# An antibody Fv against a bacterial MoaD/ThiS family protein

The surface covered by this antibody Fv lay on a bacterial MoaD/ThiS family protein and comprised an exposed face of β-strands, the neighbouring loops and helices, and the C-terminal tail. All structures and binding effects described here were predicted by computation, and none is an experimental finding.

Target sequence: MPAVRVVLRGEFKRLAGGKGELTIDLPEGGTAQMLLERVAPLCGSAFAAKVLTHDGRIMHGVSIFLNGRELDTGGTLPSRTVIPGGQVEIMRLSAS

Starting Fv: VH: QVQLQQPGTELVNPGASLKMSCKTSGYTFTDNVMHWVKQTPGQGLEWIGAILPEAGLTSYSQKFKGKATLTTDTSSSTAYMQLSSLTSEDSAVYYCARGKDSAMDYWGQGTSVTVSS VL: QIVLTQSPSSLAVSVGEKVTLSCKSSQSLYDDYYQKNSLAWYQQKSGRSPKLLLHWASTRASGVPDRFTGSGSGTDFTLTISSVKAEDLAVYYCQQSYDQPFTFGGGTKLEIK

Folding the sequences together gives this model.
């Protein structure tokens, strides 16, 4: 299973109690949606409530970067992007 | 007091590249996203993209992908934008602006770029 | 992309008059994360850079006079200048930070008679 280094920036780091970095094992073909579903329970309820909606979808305005490049934010596709491994960083661009 | 300092005027030839600076002072450079905005009489204000200096993370408007490249030098608290393959359509005023609280709270004075015909 | 439509495109008023400027968004700007609308207003005087007046639709930036107020929610927003002064001659822009790409309205030019 590919390991993904997840880095929390800005408000997400603070919401996670200062936890800025995690390593998550994703199954092959795992998506950004699946990644954040695995991250959220590890970072506390305050973080989870600001990253995922109550029905589990990635909350609006979450910016996701794969190896420094922003995943397509032009609609519905970032949640469906396959994460093959590497580093994923998340933040809210407008907040900073 | 927060200040963003930009060069005033650049006259450049078509096809060239231009790298412009935005030197900051009066705040911790790595705390905030830096936005870049283009202003023309015909198109008004257009968001180009943004960079988080802490990590070099960039986000671009689709219109400006391949045209603009955002970088920073944290040791000098300076943000940069490079425009490539310049044409007359790139003649504009370009601003850097600090991001805060879902707005752009401080702006540079703008760099007026004229691409000669 | 979120389109912001400002009206009127221009107007001329006398000092002391009340002015209302409209900004309409093609979709709601209410952000559940902030529980606020992600809309800002800027003033731009000729030859100058934009200056932030309001963010989150109605929160005045530091140093902005009380005569500038913002209102509205969802898709319909208003900037009000309760008693216009001569120094208020400018173009006023709204801007959304709800969804990328961030976009600006076309502006309203305020002239003083």
């Amino acid at each position: 299973m590919p390991a993904v280094r997840v880095v929390l920036r800005g408000e997400f780091k603070r919401l996670a109690g200062g936890k800025g970095e995690l390593t998550i094992d994703l199954p092959e073909g795992g998506t950004a949606q699946m990644l954040l579903e695995r991250v959220a329970p590890l970072c506390g309820s305050a973080f989870a409530a600001k990253v995922l909606t109550h029905d589990g979808r990635i909350m609006h305005g979450v910016s996701i970067f794969l190896n420094g490049r922003e995943l397509d934010t032009g609609g519905t596709l970032p949640s469906r992007t396959v994460i093959p491994g590497g580093q994923v960083e998340i933040m809210r661009l407008s907040a900073s | 007091q927060v200040q963003l300092q930009q060069p005033g005027t650049e006259l450049v030839n078509p096809g060239a590249s231009l790298k412009m600076s935005c030197k900051t002072s009066g705040y911790t450079f790595t705390d905030n996203v830096m936005h870049w905005v283009k202003q023309t009489p015909g198109q008004g204000l257009e968001w180009i993209g943004a960079i988080l200096p802490e990590a070099g993370l960039t986000s671009y408007s689709q219109k400006f992908k391949g045209k603009a490249t955002l970088t920073t030098d944290t040791s000098s608290s300076t943000a940069y934008m490079q425009l490539s393959s310049l044409t007359s359509e790139d003649s504009a005023v370009y601003y850097c602006a600090r991001g805060k609280d879902s707005a752009m709270d401080y702006w540079g004075q703008g760099t007026s770029v004229t691409v000669s015909s | 992309q979120i389109v912001l439509t400002q009206s009127p495109s221009s107007l001329a008023v006398s000092v002391g008059e009340k002015v209302t400027l409209s900004c309409k968004s093609s979709q709601s700007l209410y952000d559940d994360y902030y529980q606020k609308n992600s809309l800002a207003w800027y003033q731009q005087k000729s030859g100058r850079s934009p200056k932030l007046l309001l963010h989150w639709a109605s929160t005045r930036a530091s140093g902005v006079p009380d005569r500038f107020t913002g209102s509205g929610s969802g898709t319909d927003f208003t900037l009000t200048i309760s008693s216009v002064k001569a120094e208020d001659l400018a173009v006023y822009y709204c801007q959304q930070s709800y969804d990328q790409p961030f976009t600006f309205g076309g502006g309203t030019k305020l002239e003083i008679k």

Residues are numbered sequentially along each chain, not by an antibody numbering scheme. Binder residues carry the prefix VH or VL, and unprefixed residues belong to the target. Each round edited the best design so far, called the parent.

At the start, CDR-H2 lay across the strands, with VH Glu54 paired with Arg9 and VH Leu57 against Phe65 and Glu89. Both chains met the tail, Arg92 to Ser96, and the VL loops also reached Glu11, Lys50, His60 and Glu70.

## The tail and the strand face

In round 1, the VH Lys100Gly variant had a stronger predicted hold on the target. The CDR-H3 lysine had only grazed Ser96, and glycine lay loosely beside Ser94, Ala95 and Ser96. Removing a long, charged side chain that contributed little may have let the loop and tail settle together. Elsewhere, VH Leu57 gained contact with Gly68, VL Tyr34 replaced VL Tyr33 as hydrogen-bond partner to Glu11, and VL Asp31 lost its salt bridge to Arg92. This variant became the parent.

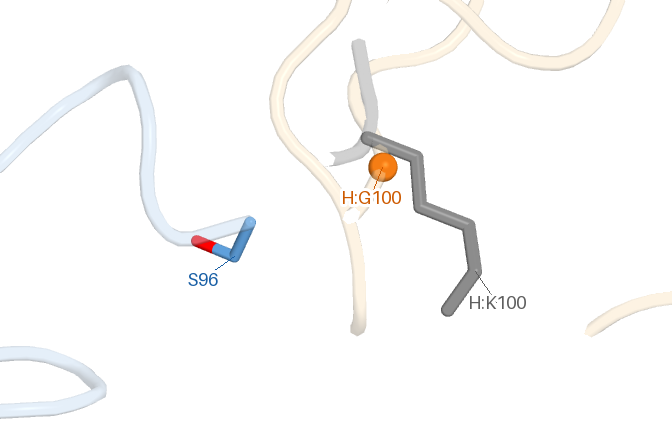
VH Lys100Gly near Ser96, with the old side chain in gray, the new residue in orange and the target in blue. In every panel, a dashed line is a polar contact in that particular model; the text follows the consensus of the predictions, so the two can differ.

Round 2 tested VH Leu57Lys/VL Tyr98Leu: a far worse predicted binder. The CDR-H2 leucine had rested against Phe65, Gly68 and Glu89, while the CDR-L3 tyrosine had lain against His60 and made a backbone hydrogen bond to it. The variant could not be placed reliably on the target, and this round alone could not apportion the blame.

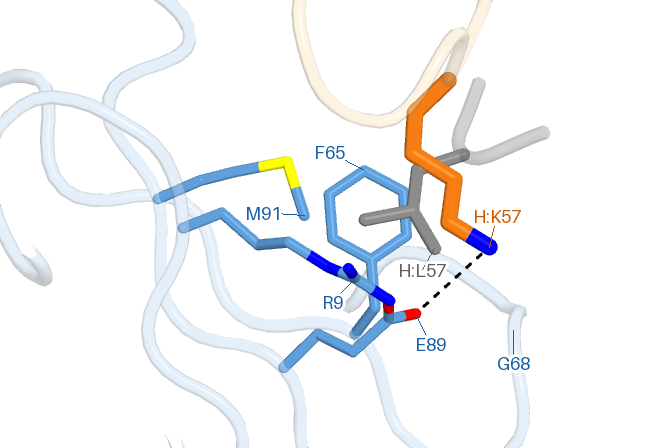
The VH Leu57Lys site, with Arg9, Phe65, Gly68, Glu89 and Met91.

With VH Asn32Tyr, in round 3, binding was expected to be much poorer. Old and new CDR-H1 side chains alike only skimmed Ser96, but the adjacent VH Val33 lost its backbone hydrogen bond to that residue, and VL Asp99 lost its bond to Gly61. The bulky ring may have disturbed the loop without finding a surface to cover.

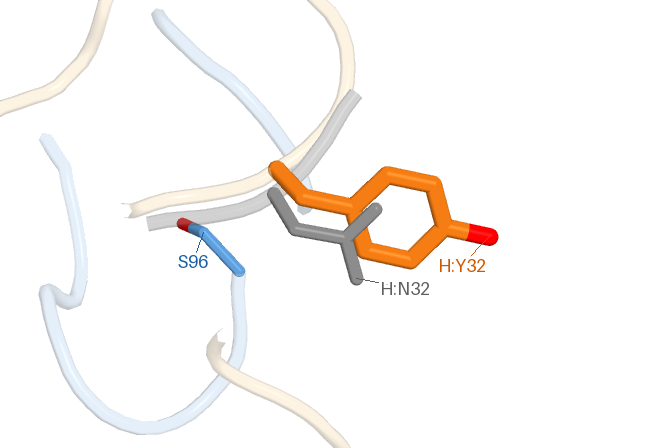
VH Asn32Tyr beside Ser96.

In round 4, VH Ser102Gly greatly weakened the modelled hold. This CDR-H3 residue bonded to Ser94 backbone to backbone, and glycine preserved that bond. Several VL contacts rearranged, including loss of the bond from VL Asp99 to Gly61. Glycine may have loosened the loop in this parent, but the local contacts did not explain the penalty.

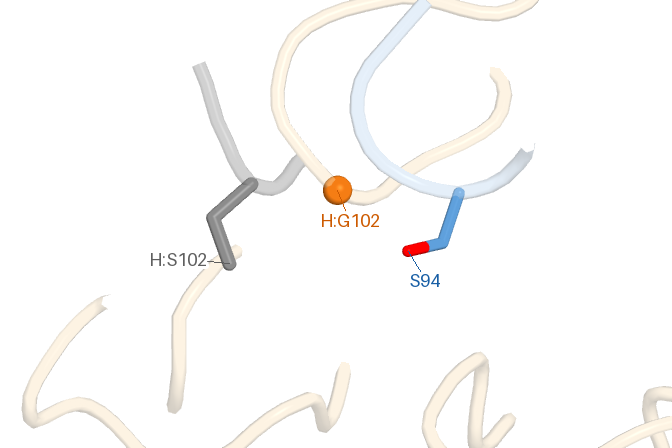
VH Ser102Gly beside Ser94.

Round 5 made VH Asp31Glu and gave a worse predicted binder. Aspartate had been marginally in reach of Ser96, whereas the longer glutamate found no consistent partner. VH Thr58 gained a backbone bond to Gly68, while VH Leu52 lost contact with Arg9 and VL Tyr34 with Lys50. Any effect of this CDR-H1 edit was probably indirect.

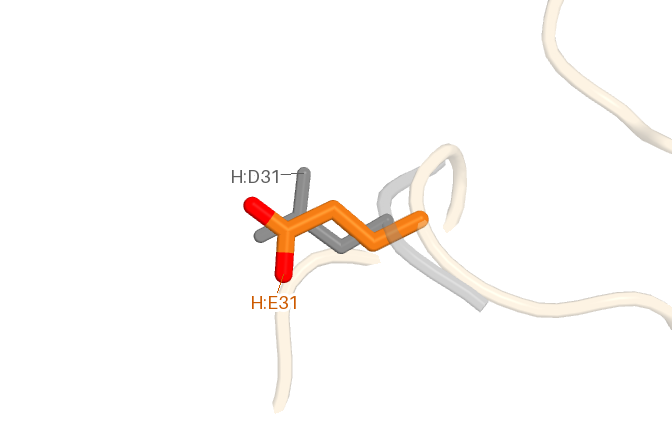
VH Asp31Glu, with no target residue near enough to be drawn.

When round 6 introduced VH Ser102Gly/VL Tyr98Lys, predicted binding was far poorer. This time the glycine lost the backbone bond to Ser94, lysine failed to keep the tyrosine's contact with His60, and the VH Glu54 salt bridge to Arg9 disappeared. A flexible cation is a poor substitute for a ring lying against histidine, but the glycine edit was already costly alone, so the lysine's share remained uncertain.

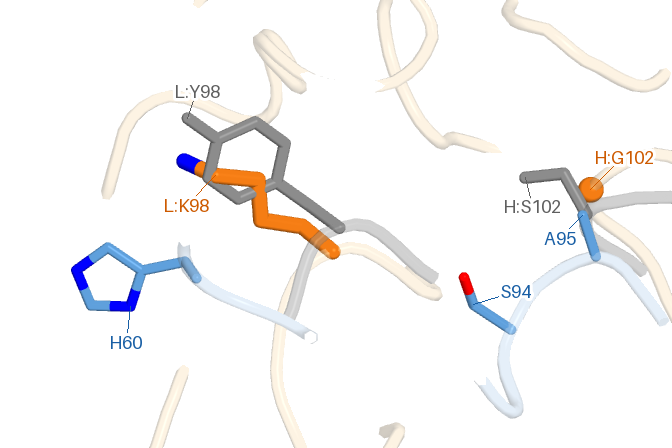
VH Ser102Gly/VL Tyr98Lys, with His60, Ser94 and Ala95.

## The loops, the helices and Arg9

In round 7, the VH Ser59Asp/VL Asp99Asn variant had a much weaker computed hold. The serine had hydrogen-bonded to Glu70, and VL Asp99 to the Gly61 backbone. The Fv now adopted a different pose, leaving the new aspartate loosely near Ala16, Gly17 and Leu42, and the asparagine near Leu15 and Cys43. Repulsion between the new carboxylate and Glu70 was a plausible cause, although neither edit was tested alone.

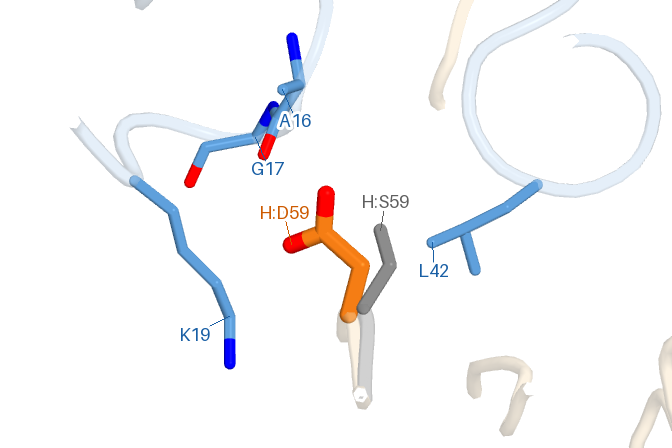
VH Ser59Asp with Ala16, Gly17, Lys19 and Leu42, the old binder laid onto the new pose.

Round 8 tested VL Tyr33Phe/VL Phe102Glu: a far worse binder by prediction. The pose shifted, and the CDR-L1 ring, formerly against Ala49 and Lys50, now met Glu11, Phe12, Leu15, Lys50 and Arg92. In CDR-L3, phenylalanine had covered Leu93 and Ser94, but glutamate merely brushed Ser94, and VH Ser102 lost its backbone bond there. Placing a charge beside a hydrophobic leucine probably hurt, though the missing tyrosine hydroxyl could also have mattered.

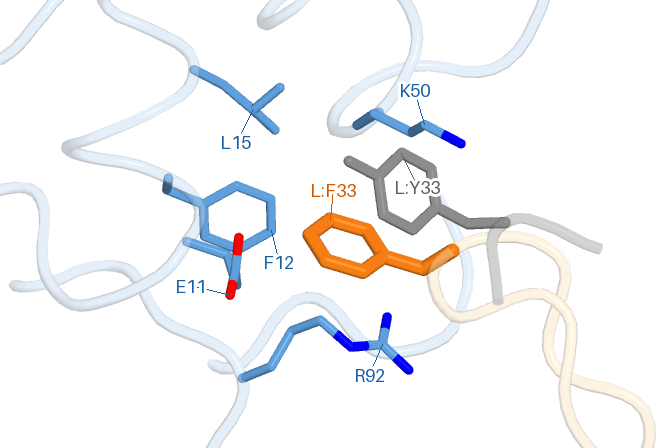
VL Tyr33Phe with Glu11, Phe12, Leu15, Lys50 and Arg92, the old binder laid onto the new pose.

With VH Leu57Lys alone, in round 9, binding was likely to be far poorer. Again no dependable complex emerged, so this edit was sufficient to reproduce the outcome of round 2. Nearby Glu89 might have seemed a good partner for lysine, but the site apparently needed leucine's branched, nonpolar surface against Phe65 more than an opposite charge.

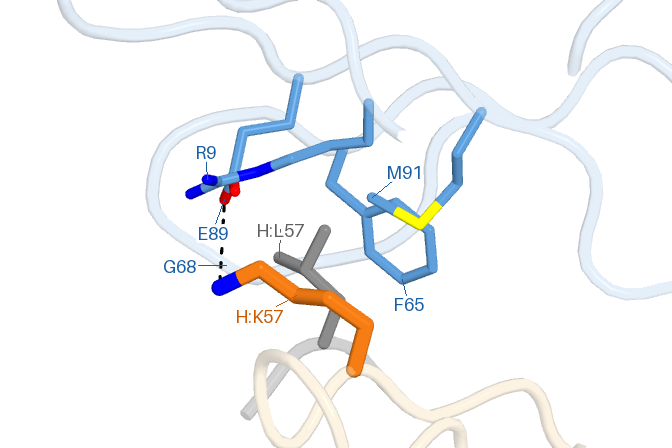
The VH Leu57Lys site, with Arg9, Phe65, Gly68, Glu89 and Met91.

In round 10, VH Glu54Tyr left the predicted hold much weaker. Glutamate had formed a salt bridge with Arg9, which tyrosine scarcely reached. The pose shifted, VH Leu52 also lost Arg9, and VL Tyr34 lost Glu11 and Lys50. Aromatic rings can stack on arginine, but here the charge pair seemed to help position the whole Fv.

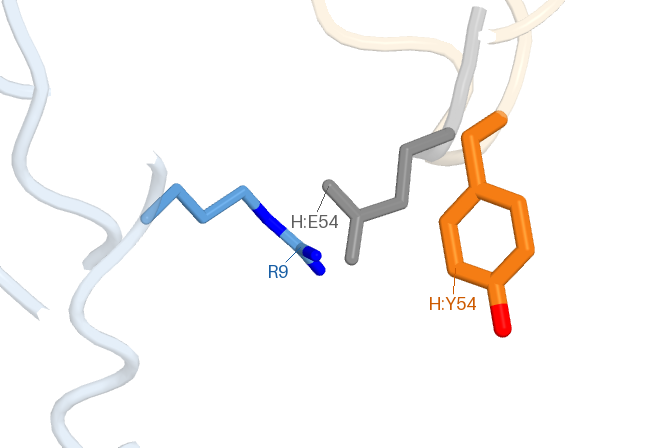
VH Glu54Tyr beside Arg9.

## CDR-H3 and the surrounding loops

Round 11 combined VH Asp31Glu/VH Gly99Ile: a better predicted binder. The glutamate again had no lasting target contact. In CDR-H3, however, a glycine that had hardly reached Ser96 became an isoleucine nestled against Ser94 and Ala95. VH His35 now lay against Leu93 and hydrogen-bonded to its backbone, while VH Val33 gave up its contacts with Leu93 and Ser96.

Because VH Asp31Glu alone had been unfavorable in the same parent, the isoleucine was the likelier source of the gain, perhaps by filling space beside the tail. It was not tested separately, and both edits passed into the new parent.

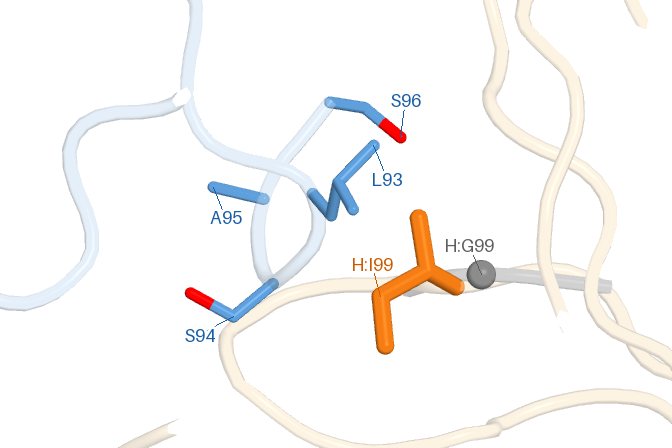
VH Gly99Ile with Leu93, Ser94, Ala95 and Ser96.

After VH Thr58Ser/VH Ser102Gly, in round 12, binding was expected to be comparable, and the parent was kept. VH position 58 stayed at the fringe of Phe65 and Glu70, and glycine retained the backbone bond to Ser94. VL Tyr34 gained a hydrogen bond to Arg92, while VL Gln100 lost one to Ser63. The contrast with round 4 suggested that the cost of glycine depended on context, with VH Ile99 perhaps now steadying the tail.

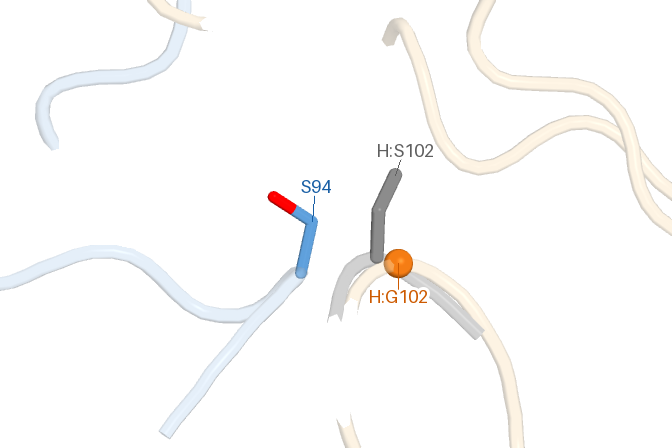
VH Ser102Gly beside Ser94.

In round 13, the VH Thr58Ser variant had an essentially unchanged predicted hold and was not carried forward. Both side chains were only weakly in touch with Phe65 and Glu70, so threonine's methyl group seemed dispensable. This also made it unlikely that the serine had masked a large glycine penalty in round 12.

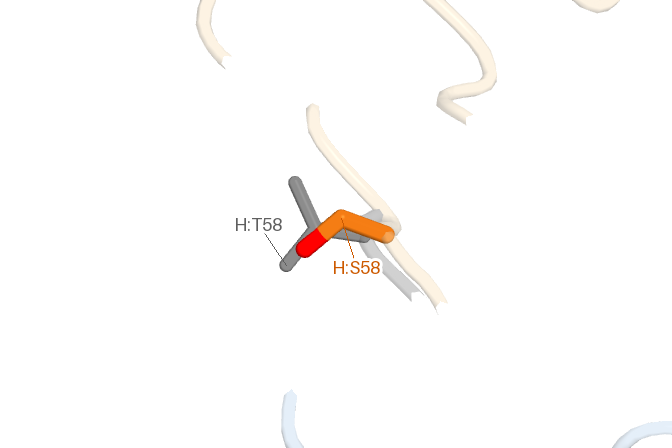
VH Thr58Ser, with no target residue near enough to be drawn.

Round 14 tested VL Asp31Ser/VL Gln100Tyr: a far worse modelled binder. In this parent the CDR-L1 aspartate lay against His60 and hydrogen-bonded to it, and serine largely gave up that contact. The CDR-L3 glutamine had bonded to Ser63 and Glu70. Tyrosine kept the Ser63 bond and reached the backbones of Gly61 and Leu93, but lost Glu70, while VL Phe102 lost Leu93. The new contacts apparently did not repay the losses, and either edit could have been responsible.

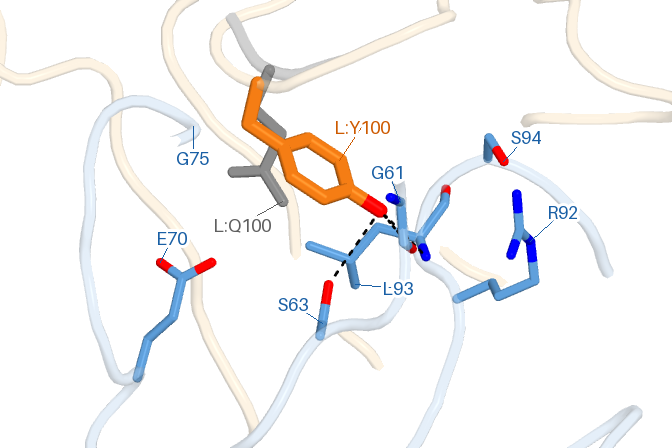
VL Gln100Tyr with Gly61, Ser63, Glu70 and the tail residues Arg92 to Ser94.

With VH Ala103Tyr, in round 15, predicted binding was much poorer. Alanine had sat at the edge of Ser94, and tyrosine made no stable target contact. VH His35 no longer lay against Leu93, and VL Tyr34 lost its bond to Glu11. The ring may have crowded CDR-H3 and disturbed its neighbours.

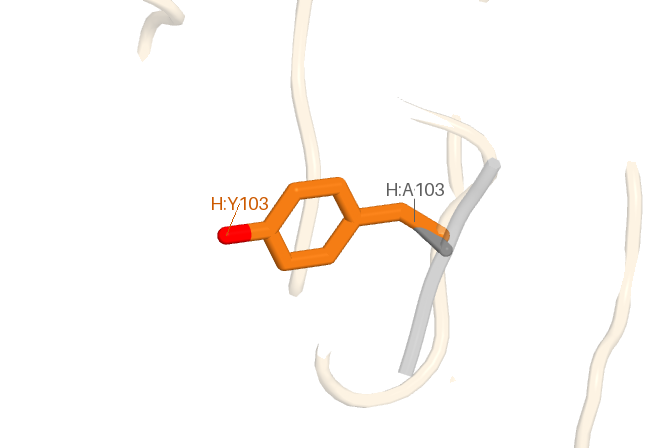
VH Ala103Tyr, with no target residue near enough to be drawn.

## What the target wants from a binder

The best design was the round 11 variant, carrying VH Asp31Glu/VH Gly99Ile/VH Lys100Gly. It was predicted to bind far better than the starting Fv, with a confidently modelled interface.

Final Fv: VH: QVQLQQPGTELVNPGASLKMSCKTSGYTFTENVMHWVKQTPGQGLEWIGAILPEAGLTSYSQKFKGKATLTTDTSSSTAYMQLSSLTSEDSAVYYCARIGDSAMDYWGQGTSVTVSS VL: QIVLTQSPSSLAVSVGEKVTLSCKSSQSLYDDYYQKNSLAWYQQKSGRSPKLLLHWASTRASGVPDRFTGSGSGTDFTLTISSVKAEDLAVYYCQQSYDQPFTFGGGTKLEIK

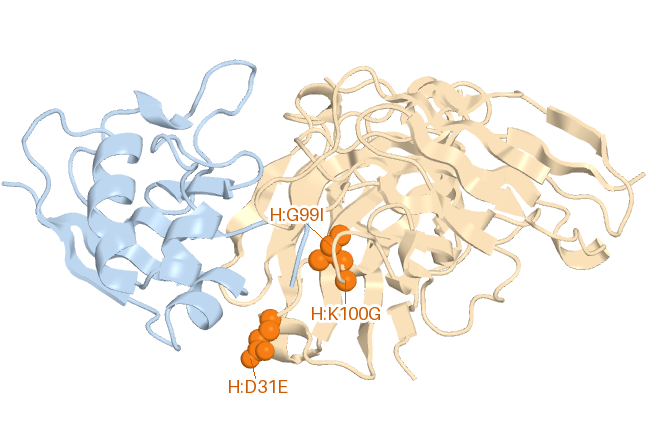
The whole final complex, with the target in pale blue, the binder in pale orange and the side chains that differ from the start as orange spheres.

The predictions favored a close fit around the tail. VH His35 and VL Phe102 met Leu93, the hydrophobic VH Ile99 lay against Ser94 and Ala95, and the VH Ser102 backbone bonded to Ser94. Small residues suited VH positions 100 and 103.

On the strands, they favored an acid at VH 54 for Arg9 and a nonpolar side chain at VH 57 for Phe65, with VH Leu52 covering Met91. Contacts retained but never tested singly included the polar VH Ser59 and VL Gln100 at Glu70, VL Asp31 and VL Tyr98 at His60, and VL Tyr33 and VL Tyr34 at Glu11.

The clearest changes to avoid were lysine at VH 57, loss of the Arg9 charge pair, and bulky rings at VH 32 or 103. Paired edits also cautioned against acids facing Glu70 or Leu93. Glycine at VH 102 was tolerated only in the later parent, so a result in one background was an uncertain guide to another.